Q: The target is a VapC family toxin of a type II toxin-antitoxin system from a Solirubrobacterales bacterium: MLCFDSSALIKCYREEEHSPWVREVMEGDPDWCGSALLATEGPIALASSVPEVDALQVADARISRDLGFFFLVAVDADCLFRAVDIGRDFRLRTLDAIHLAAARILPSECSFLTFDDRQREAAESLGLKVIAPPV

The starting design is a 94-residue minibinder: MKEFSFYRKDKFLSPETIQIIESLVEKLLNNDDDDDDDDDDEVVVLISFVISVTISSPSFRGYYYKLVYLYASGASSKENAKVVREFLEEVKKQ

Structure prediction before any mutation:
């Protein structure tokens, strides 16, 4: 199982550093999961960072289709309570802490894919399996 | 779906969760002309809660699309909070 933060997921749908690698990781593990935040942050980030209308339409279609196959963790009281503790312990932004809270609710065999060093360090301290890009 | 059944209506609509969401909505509705970045994060939390419910209750999916459109269009936190309040009123009727 492969759990995403939003910045990692977005790399599949716009070209930036490591985009090919994220696509390969995603294709290698069809069990995709993460917070329901992905369904909000993902489309918003693409709209603000993909300037060409045709490219945006392609990216939107792909992300919308793929999100239909995700196992999404609800943003409920349990998730939010966990996120408060994580955000305080690791000095993370609220939305980043929610992604980690979701990863902690998911099964322990789930791997957390992130490009953010602070999220990676927090995830490791929480005992999560972490997938990070090659150095 | 996975072993975790997060999309059951009774599980996602617990009184504790509803109370937290209602408190966020009232905070945003009662703020006088507040446009800071903390309000934006609170709006994203509200939208993400709505999508959590609409995954398990597709009849409400229109609220998700309306909220994403409003947020992406630069609508105020109050406008987004009003739509979430309408959503909660409709959910409570079910």
């Amino acid at each position: 199982m492969l759990c995403f933060d939003s910045s990692a997921l977005i790399k599949c749908y716009r070209e930036e550093e490591h985009s090919p690698w994220v696509r390969e990781v995603m294709e290698g593990d069809p069990d995709w999961c993460g917070s329901a935040l992905l369904a909000t942050e993902g489309p918003i980030a693409l709209a603000s960072s993909v300037p060409e209308v045709d490219a945006l339409q392609v990216a939107d279609a792909r992300i919308s289709r793929d999100l239909g196959f995700f196992f999404l963790v609800a943003v409920d009281a349990d998730c939010l309570f966990r996120a408060v503790d994580i955000g305080r312990d690791f000095r993370l932004r609220t939305l980043d802490a929610i992604h980690l809270a979701a990863a902690r609710i998911l099964p322990s065999e789930c791997s957390f894919l992130t490009f953010d060093d602070r999220q990676r360090e927090a995830a490791e301290s929480l005992g999560l399996k972490v997938i990070a890009p090659p150095v | 779906m996975k072993e975790f059944s997060f999309y059951r209506k009774d599980k996602f609509l617990s009184p504790e969760t509803i109370q937290i969401i209602e408190s966020l909505v009232e905070k945003l509705l009662n703020n006088d002309d507040d446009d800071d970045d903390d309000d934006d994060d609170e709006v994203v939390v509200l939208i993400s809660f709505v999508i959590s419910v609409t995954i398990s209750s597709p009849s409400f999916r229109g609220y998700y699309y309306k909220l994403v459109y409003l947020y992406a269009s630069g609508a105020s936190s109050k406008e987004n909070a009003k739509v979430v309040r309408e959503f909660l009123e409709e959910v409570k009727k079910q």

Where do they meet?

A: The binder's second helix lays V44, I47 and S48 against a mostly nonpolar patch formed by the target's L37, T40, V75 and L95. Its opening loop runs past the target's F71 to V73 strand, its first helix meets target D76 and A77, and its third reaches target A39 and I44. These structures are computed rather than measured, as is every verdict on whether a mutation strengthens, weakens or maintains binding.

Q: What does F6V/S48T do to the binder?

A: It is predicted to bind far better and becomes the best design so far. In the second helix, T48 keeps serine's hydrogen bond to target T40, adds another involving the backbone, and packs against target A36 and L37 instead of L37 and V75. In the loop, the smaller V6 retains target A74 but loses V73. Threonine's extra methyl may suit the nonpolar patch, though this pair cannot assign the credit.

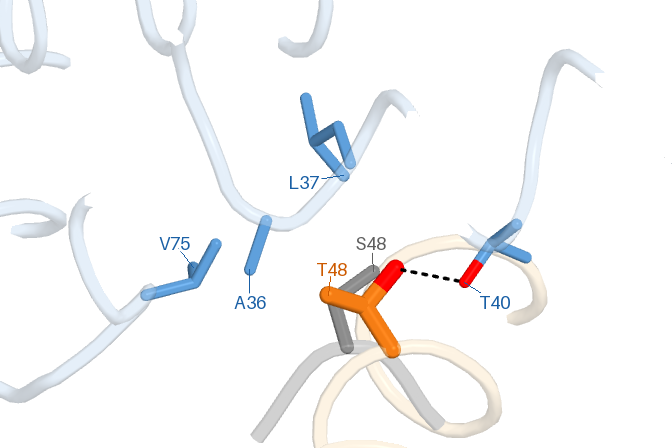
S48T beside target A36, L37, T40 and V75, with the old side chain gray, the new one orange and target residues blue. In every panel, a dashed line is a polar contact in that particular model; the discussion ignores those that don't recur across predictions.

Q: Building on that, what about K2H in the opening loop?

A: Predicted affinity falls, so lysine stays. K2 only grazes target G68 and F69, and histidine finds no lasting contact. Binder S5 also comes off target F71, so the cost may be indirect.

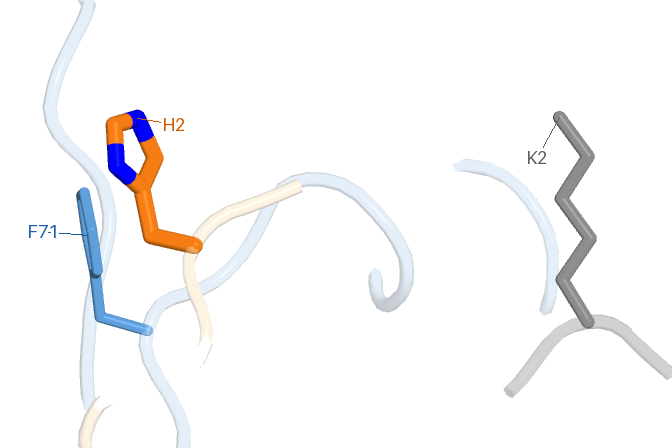
K2H and target F71, with the old binder laid onto the new pose.

Q: And I20F, in the first helix?

A: This mutant scores far below the best design so far and is dropped. I20 nestles against target A77, L80 and F81, whereas with phenylalanine the binder cannot be placed reliably. The patch is hydrophobic, but a rigid ring is probably too bulky for it.

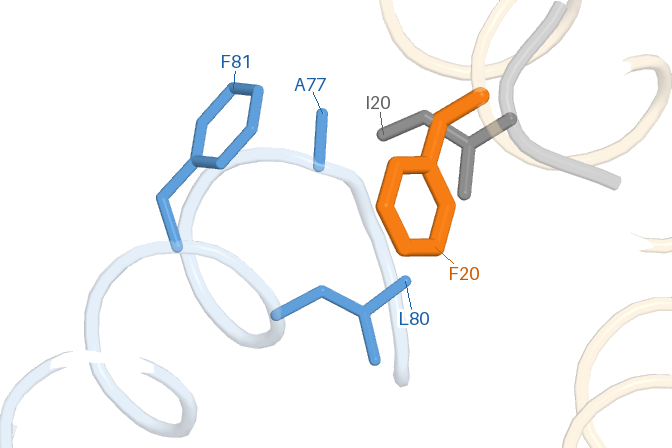
I20F with target A77, L80 and F81.

Q: How does T48S/Y71A fare?

A: It is predicted to bind worse, and neither mutation is kept. Serine still hydrogen-bonds to target T40 but gives up the backbone bond and trades target A36 for V75. In the third helix, A71 still touches target I44, as the tyrosine does. Both mutations remove nonpolar surface, and either could explain the decline.

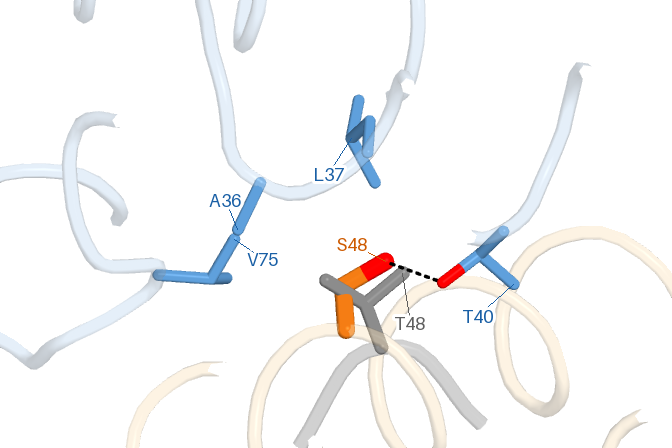
T48S with target A36, L37, T40 and V75.

Q: What happens with D37E, in the second helix?

A: Predicted affinity is about unchanged, and D37 remains. Neither acid holds a contact with the target, and the charge is the same. Binder E16 leaves target A77 and F81 at no evident cost.

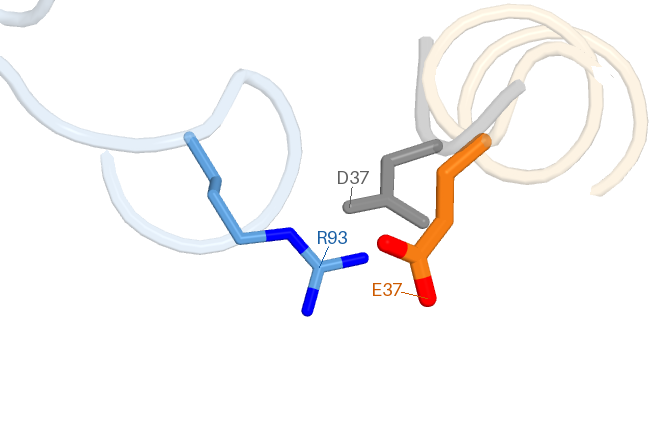
D37E with target R93.

Q: What about S5N/E16S?

A: Predicted affinity falls sharply, so the pair is discarded. Beforehand, loop residue S5 rests on target F71 and forms a backbone-to-backbone hydrogen bond with target L72, while E16 in the first helix lies against target A77 and F81. The mutant has no dependable modelled position, leaving the responsible mutation unclear.

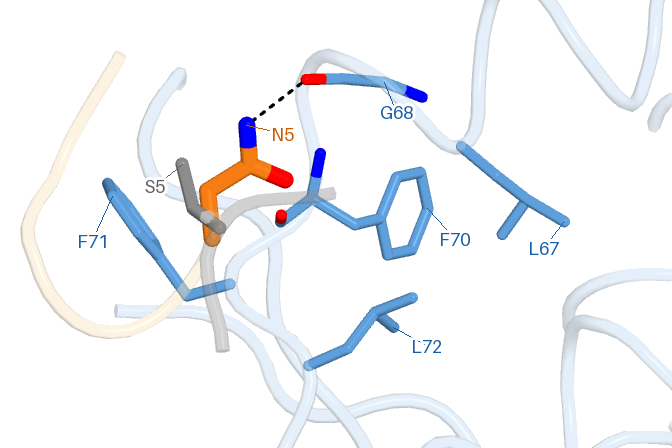
S5N with target L67, G68, F70, F71 and L72.

Q: And Y7A/V68Y?

A: It scores far below the best design so far and is set aside. Loop residue Y7 pairs its backbone with target L72 and leans on target I105, while V68 in the third helix just brushes target I44. The mutant's placement is uncertain. Removing one ring may loosen the loop, or adding the other may crowd the helix.

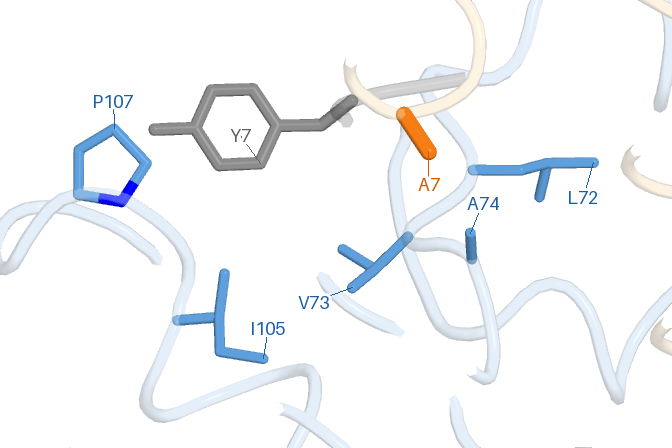
Y7A with target L72, V73, A74, I105 and P107.

Q: What comes of T48Q/Y71R?

A: It is predicted to bind far worse and is not kept. The binder shifts to a different pose. Position 48 leaves target A36, L37 and T40 for a glancing contact with I105, and binder position 71 leaves target I44 to skim D78. Long polar side chains plausibly fit the original, largely nonpolar sites poorly.

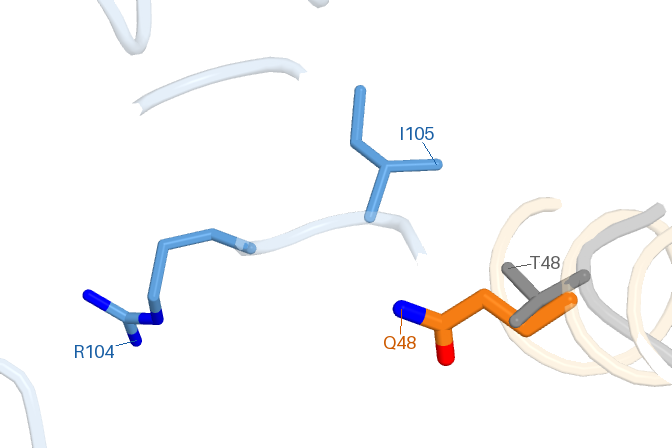
T48Q with target R104 and I105, the old binder laid onto the new pose.

Q: How about I47F/A72L?

A: Predicted affinity falls steeply, and both are dropped. I47 in the second helix sits against target T40, and A72 in the third lightly touches target A47. With both enlarged, no convincing pose emerges, suggesting that at least one site lacks room.

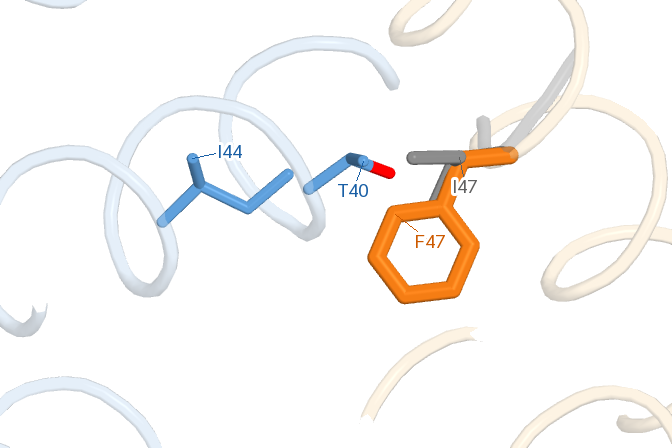
I47F with target T40 and I44.

Q: What does S52Q do in the second helix?

A: Predicted affinity rises, making this the best design so far. Serine hardly reaches target A36, but glutamine packs against A36 and V75 and hydrogen-bonds to the V75 backbone. Its length seems to carry an amide across nonpolar surface to a polar partner. Elsewhere, binder Y7 gains target F71, while binder E16 loses target A77 and F81.

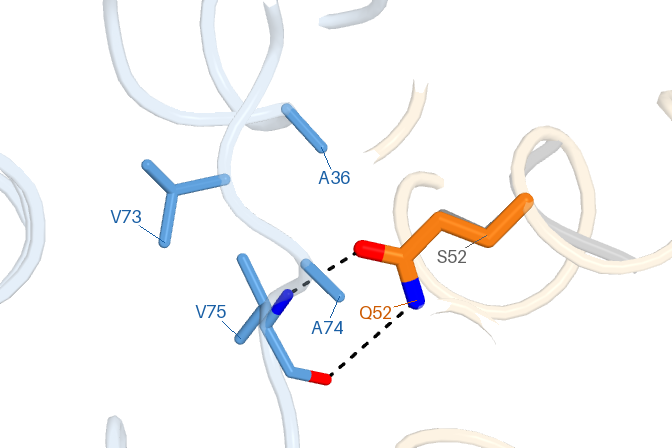
S52Q with target A36, V73, A74 and V75.

Q: From there, what about Q52G?

A: The mutant is predicted to bind far worse, so glutamine stays. Glycine loses both the packing and the hydrogen bond, and binder T48, Y64 and A72 lose contacts with target V75, A39 and A47, respectively. Its flexibility may also weaken the helix.

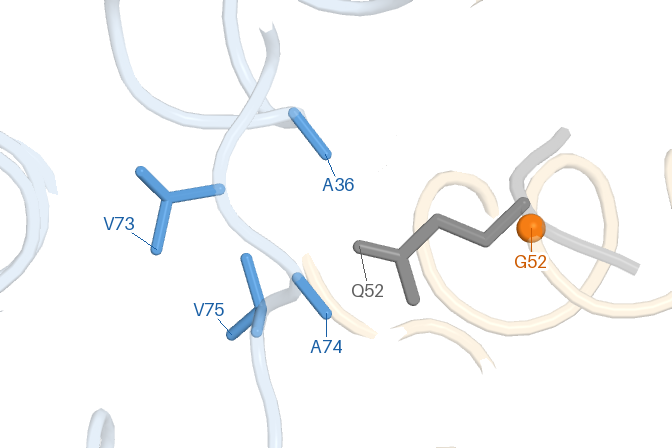
Q52G with target A36, V73, A74 and V75.

Q: And S5F/Y7L, both in the opening loop?

A: It scores about level with the best design so far and is not adopted. F5 exchanges the backbone bond to target L72 for packing against target A36. L7 only grazes target V73 and L106, giving up tyrosine's broad packing and its backbone bonds to target L72 and A74. Binder V6 now pairs with target L72, however, so the loop may compensate by shifting along the strand.

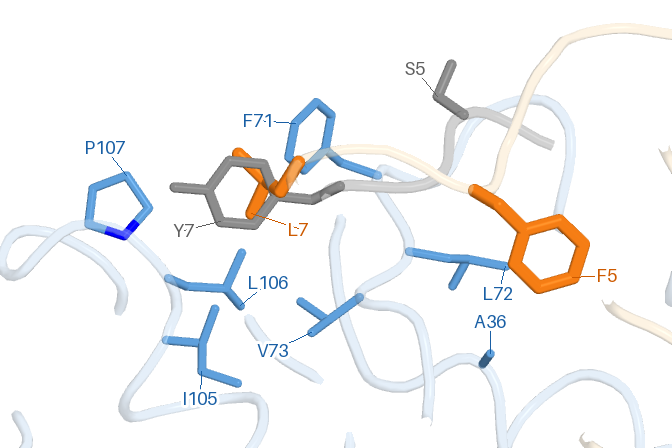
Y7L and S5F with target A36, F71, L72, V73, I105, L106 and P107.

Q: What is the effect of D41A/I51L, in the second helix?

A: Predicted binding holds roughly steady, and neither is carried forward. Alanine loses the salt bridge to target R93 but keeps L95 and adds T94. L51 settles against target A39, which isoleucine scarcely reaches. Either the salt bridge contributes little or the new packing offsets its loss.

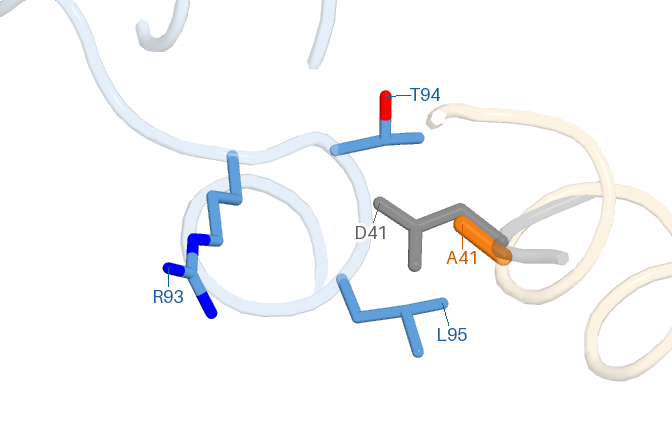
D41A with target R93, T94 and L95.

Q: How does Q52Y compare?

A: It scores far below the glutamine design, which stands. Tyrosine packs against target A36 and L72 but loses the packing and hydrogen bond at target V75. Binder T48 also loses V75, and binder Y64 its bond to target A39. Bulk apparently cannot replace a well-placed amide.

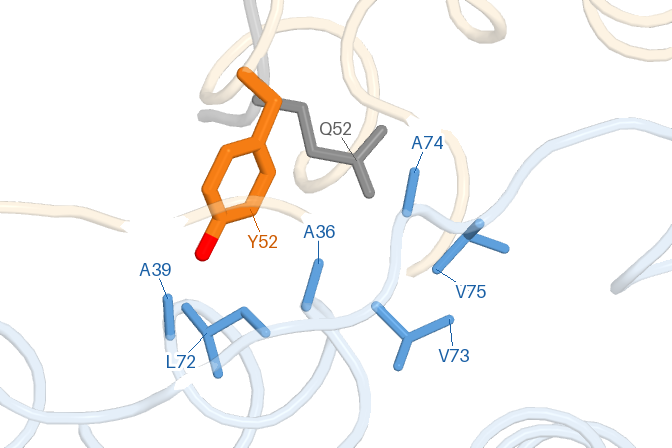
Q52Y with target A36, A39, L72, V73, A74 and V75.

Q: What about K11D/I20V?

A: There is little change in predicted affinity, and the pair is not kept. Loop position 11 loses target D76, perhaps through repulsion between acids. V20 keeps target F81 but not A77, while binder E16 picks up both and binder V45 meets target L80. In this pairing, a smaller branched residue seems tolerable at position 20.

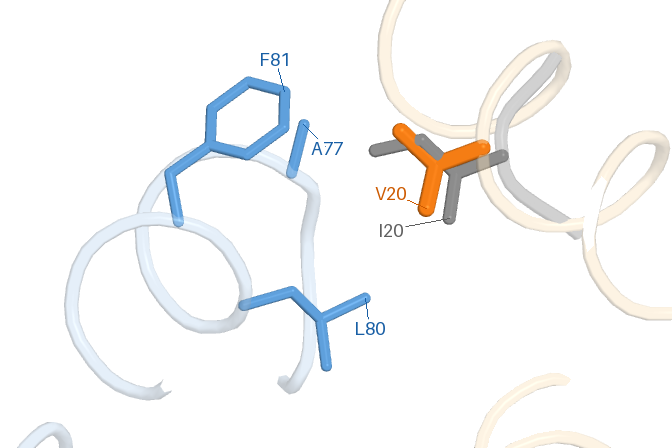
I20V with target A77, L80 and F81.

Q: And T48M?

A: Predicted affinity falls a long way, so threonine remains. T48 fits against target A36, L37 and V75 while hydrogen-bonding to T40, but the methionine mutant has no trustworthy pose. Methionine is longer and lacks a hydroxyl, which suggests that hydrophobicity alone does not satisfy this site.

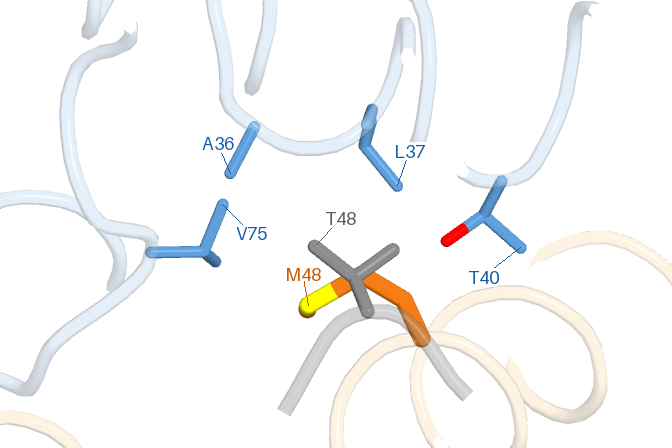
T48M with target A36, L37, T40 and V75.

Q: What happens with E16V/Y71E?

A: It is predicted to bind far worse and is discarded. V16 packs against target A77 and F81, where glutamate only brushes A77, and E71 still meets target I44, so these contacts do not explain the drop. A charge beside that isoleucine may be costly. The binder's loop also loses contacts with target L72 and I105.

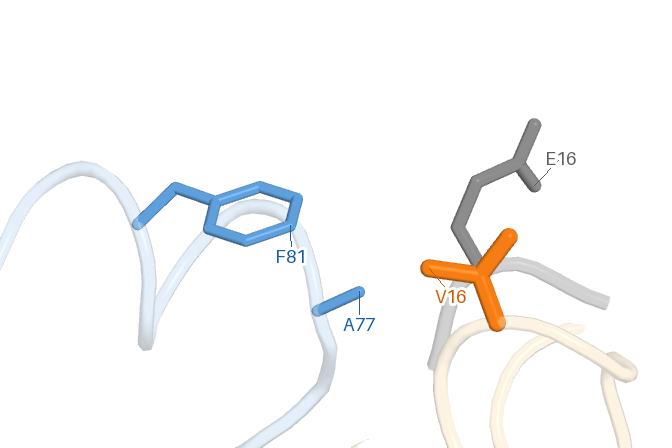
E16V with target A77 and F81.

Q: How does M1S/V6F do, in the opening loop?

A: It scores above the best design so far and takes its place. Position 1 has no stable target contact either way. The restored F6 lies against target L72, whereas valine meets target A74. Binder Y7 loses target F71 and its backbone bond to A74. A ring against leucine is a plausible gain, but its effect is not separated from that of M1S.

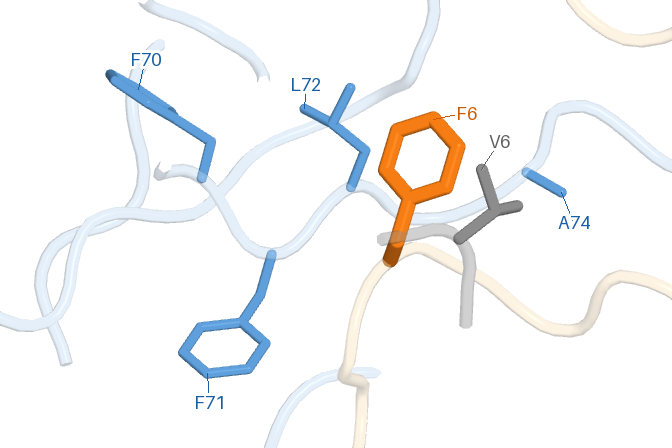
V6F with target F70, F71, L72 and A74.

Q: And F4K, in the same loop?

A: Predicted affinity falls, so F4 stays. Phenylalanine only skims target L72, and K4 gains a backbone-to-backbone bond with target G68. However, binder Y7 swaps its backbone bond to target L72 for packing, and binder R8 loses its salt bridge to target D78. Those losses may outweigh the new bond.

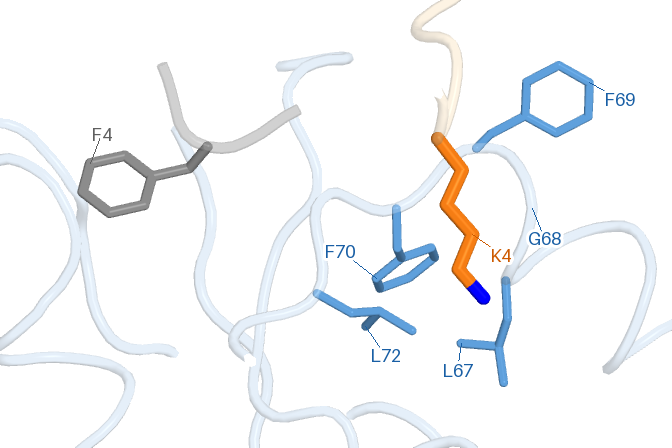
F4K with target L67, G68, F69, F70 and L72, the old binder laid onto the new pose.

Q: Which design is best overall?

A: The one carrying M1S/S48T/S52Q, with F6 restored, is predicted to bind far better than the start and has a confidently modelled interface: SKEFSFYRKDKFLSPETIQIIESLVEKLLNNDDDDDDDDDDEVVVLITFVIQVTISSPSFRGYYYKLVYLYASGASSKENAKVVREFLEEVKKQ

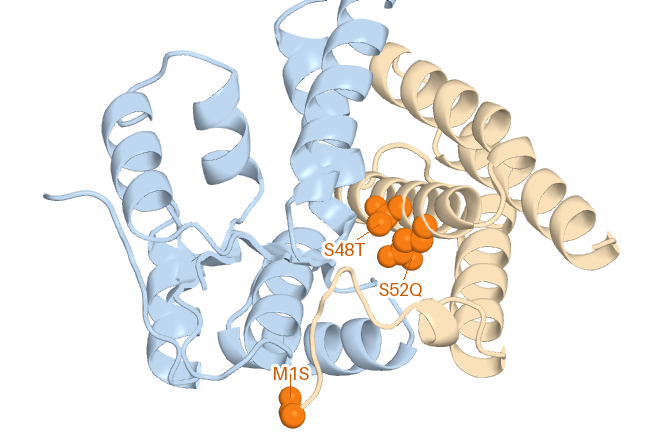
The whole final complex, with the target pale blue, the binder pale orange and the side chains of M1S/S48T/S52Q as orange spheres.

Q: What does this target want from a binder?

A: The predictions favor a helix fitted closely to target A36, L37, T40 and V75. Binder position 48 does best with threonine, compact and able to hydrogen-bond, and position 52 with glutamine, which reaches the target's V75 backbone. Around them, the favored binder keeps branched hydrophobic residues at 20, 44 and 47, and Y71 against target I44.

They also favor a loop whose backbone pairs with target L72, though the residue providing that bond can vary. In the best design, binder F6 and Y7 pack along that strand, and R8 forms salt bridges with target D76 and D78. Binder positions 11, 37, 41 and 51 appear more forgiving.

The predictions argue against methionine at binder position 48, glycine or tyrosine at 52 and phenylalanine at 20, and less strongly against K2H and F4K. Charge at 71, alanine at 7, S5N/E16S and added bulk at 47, 68 or 72 also look risky, although that evidence comes only from paired mutations.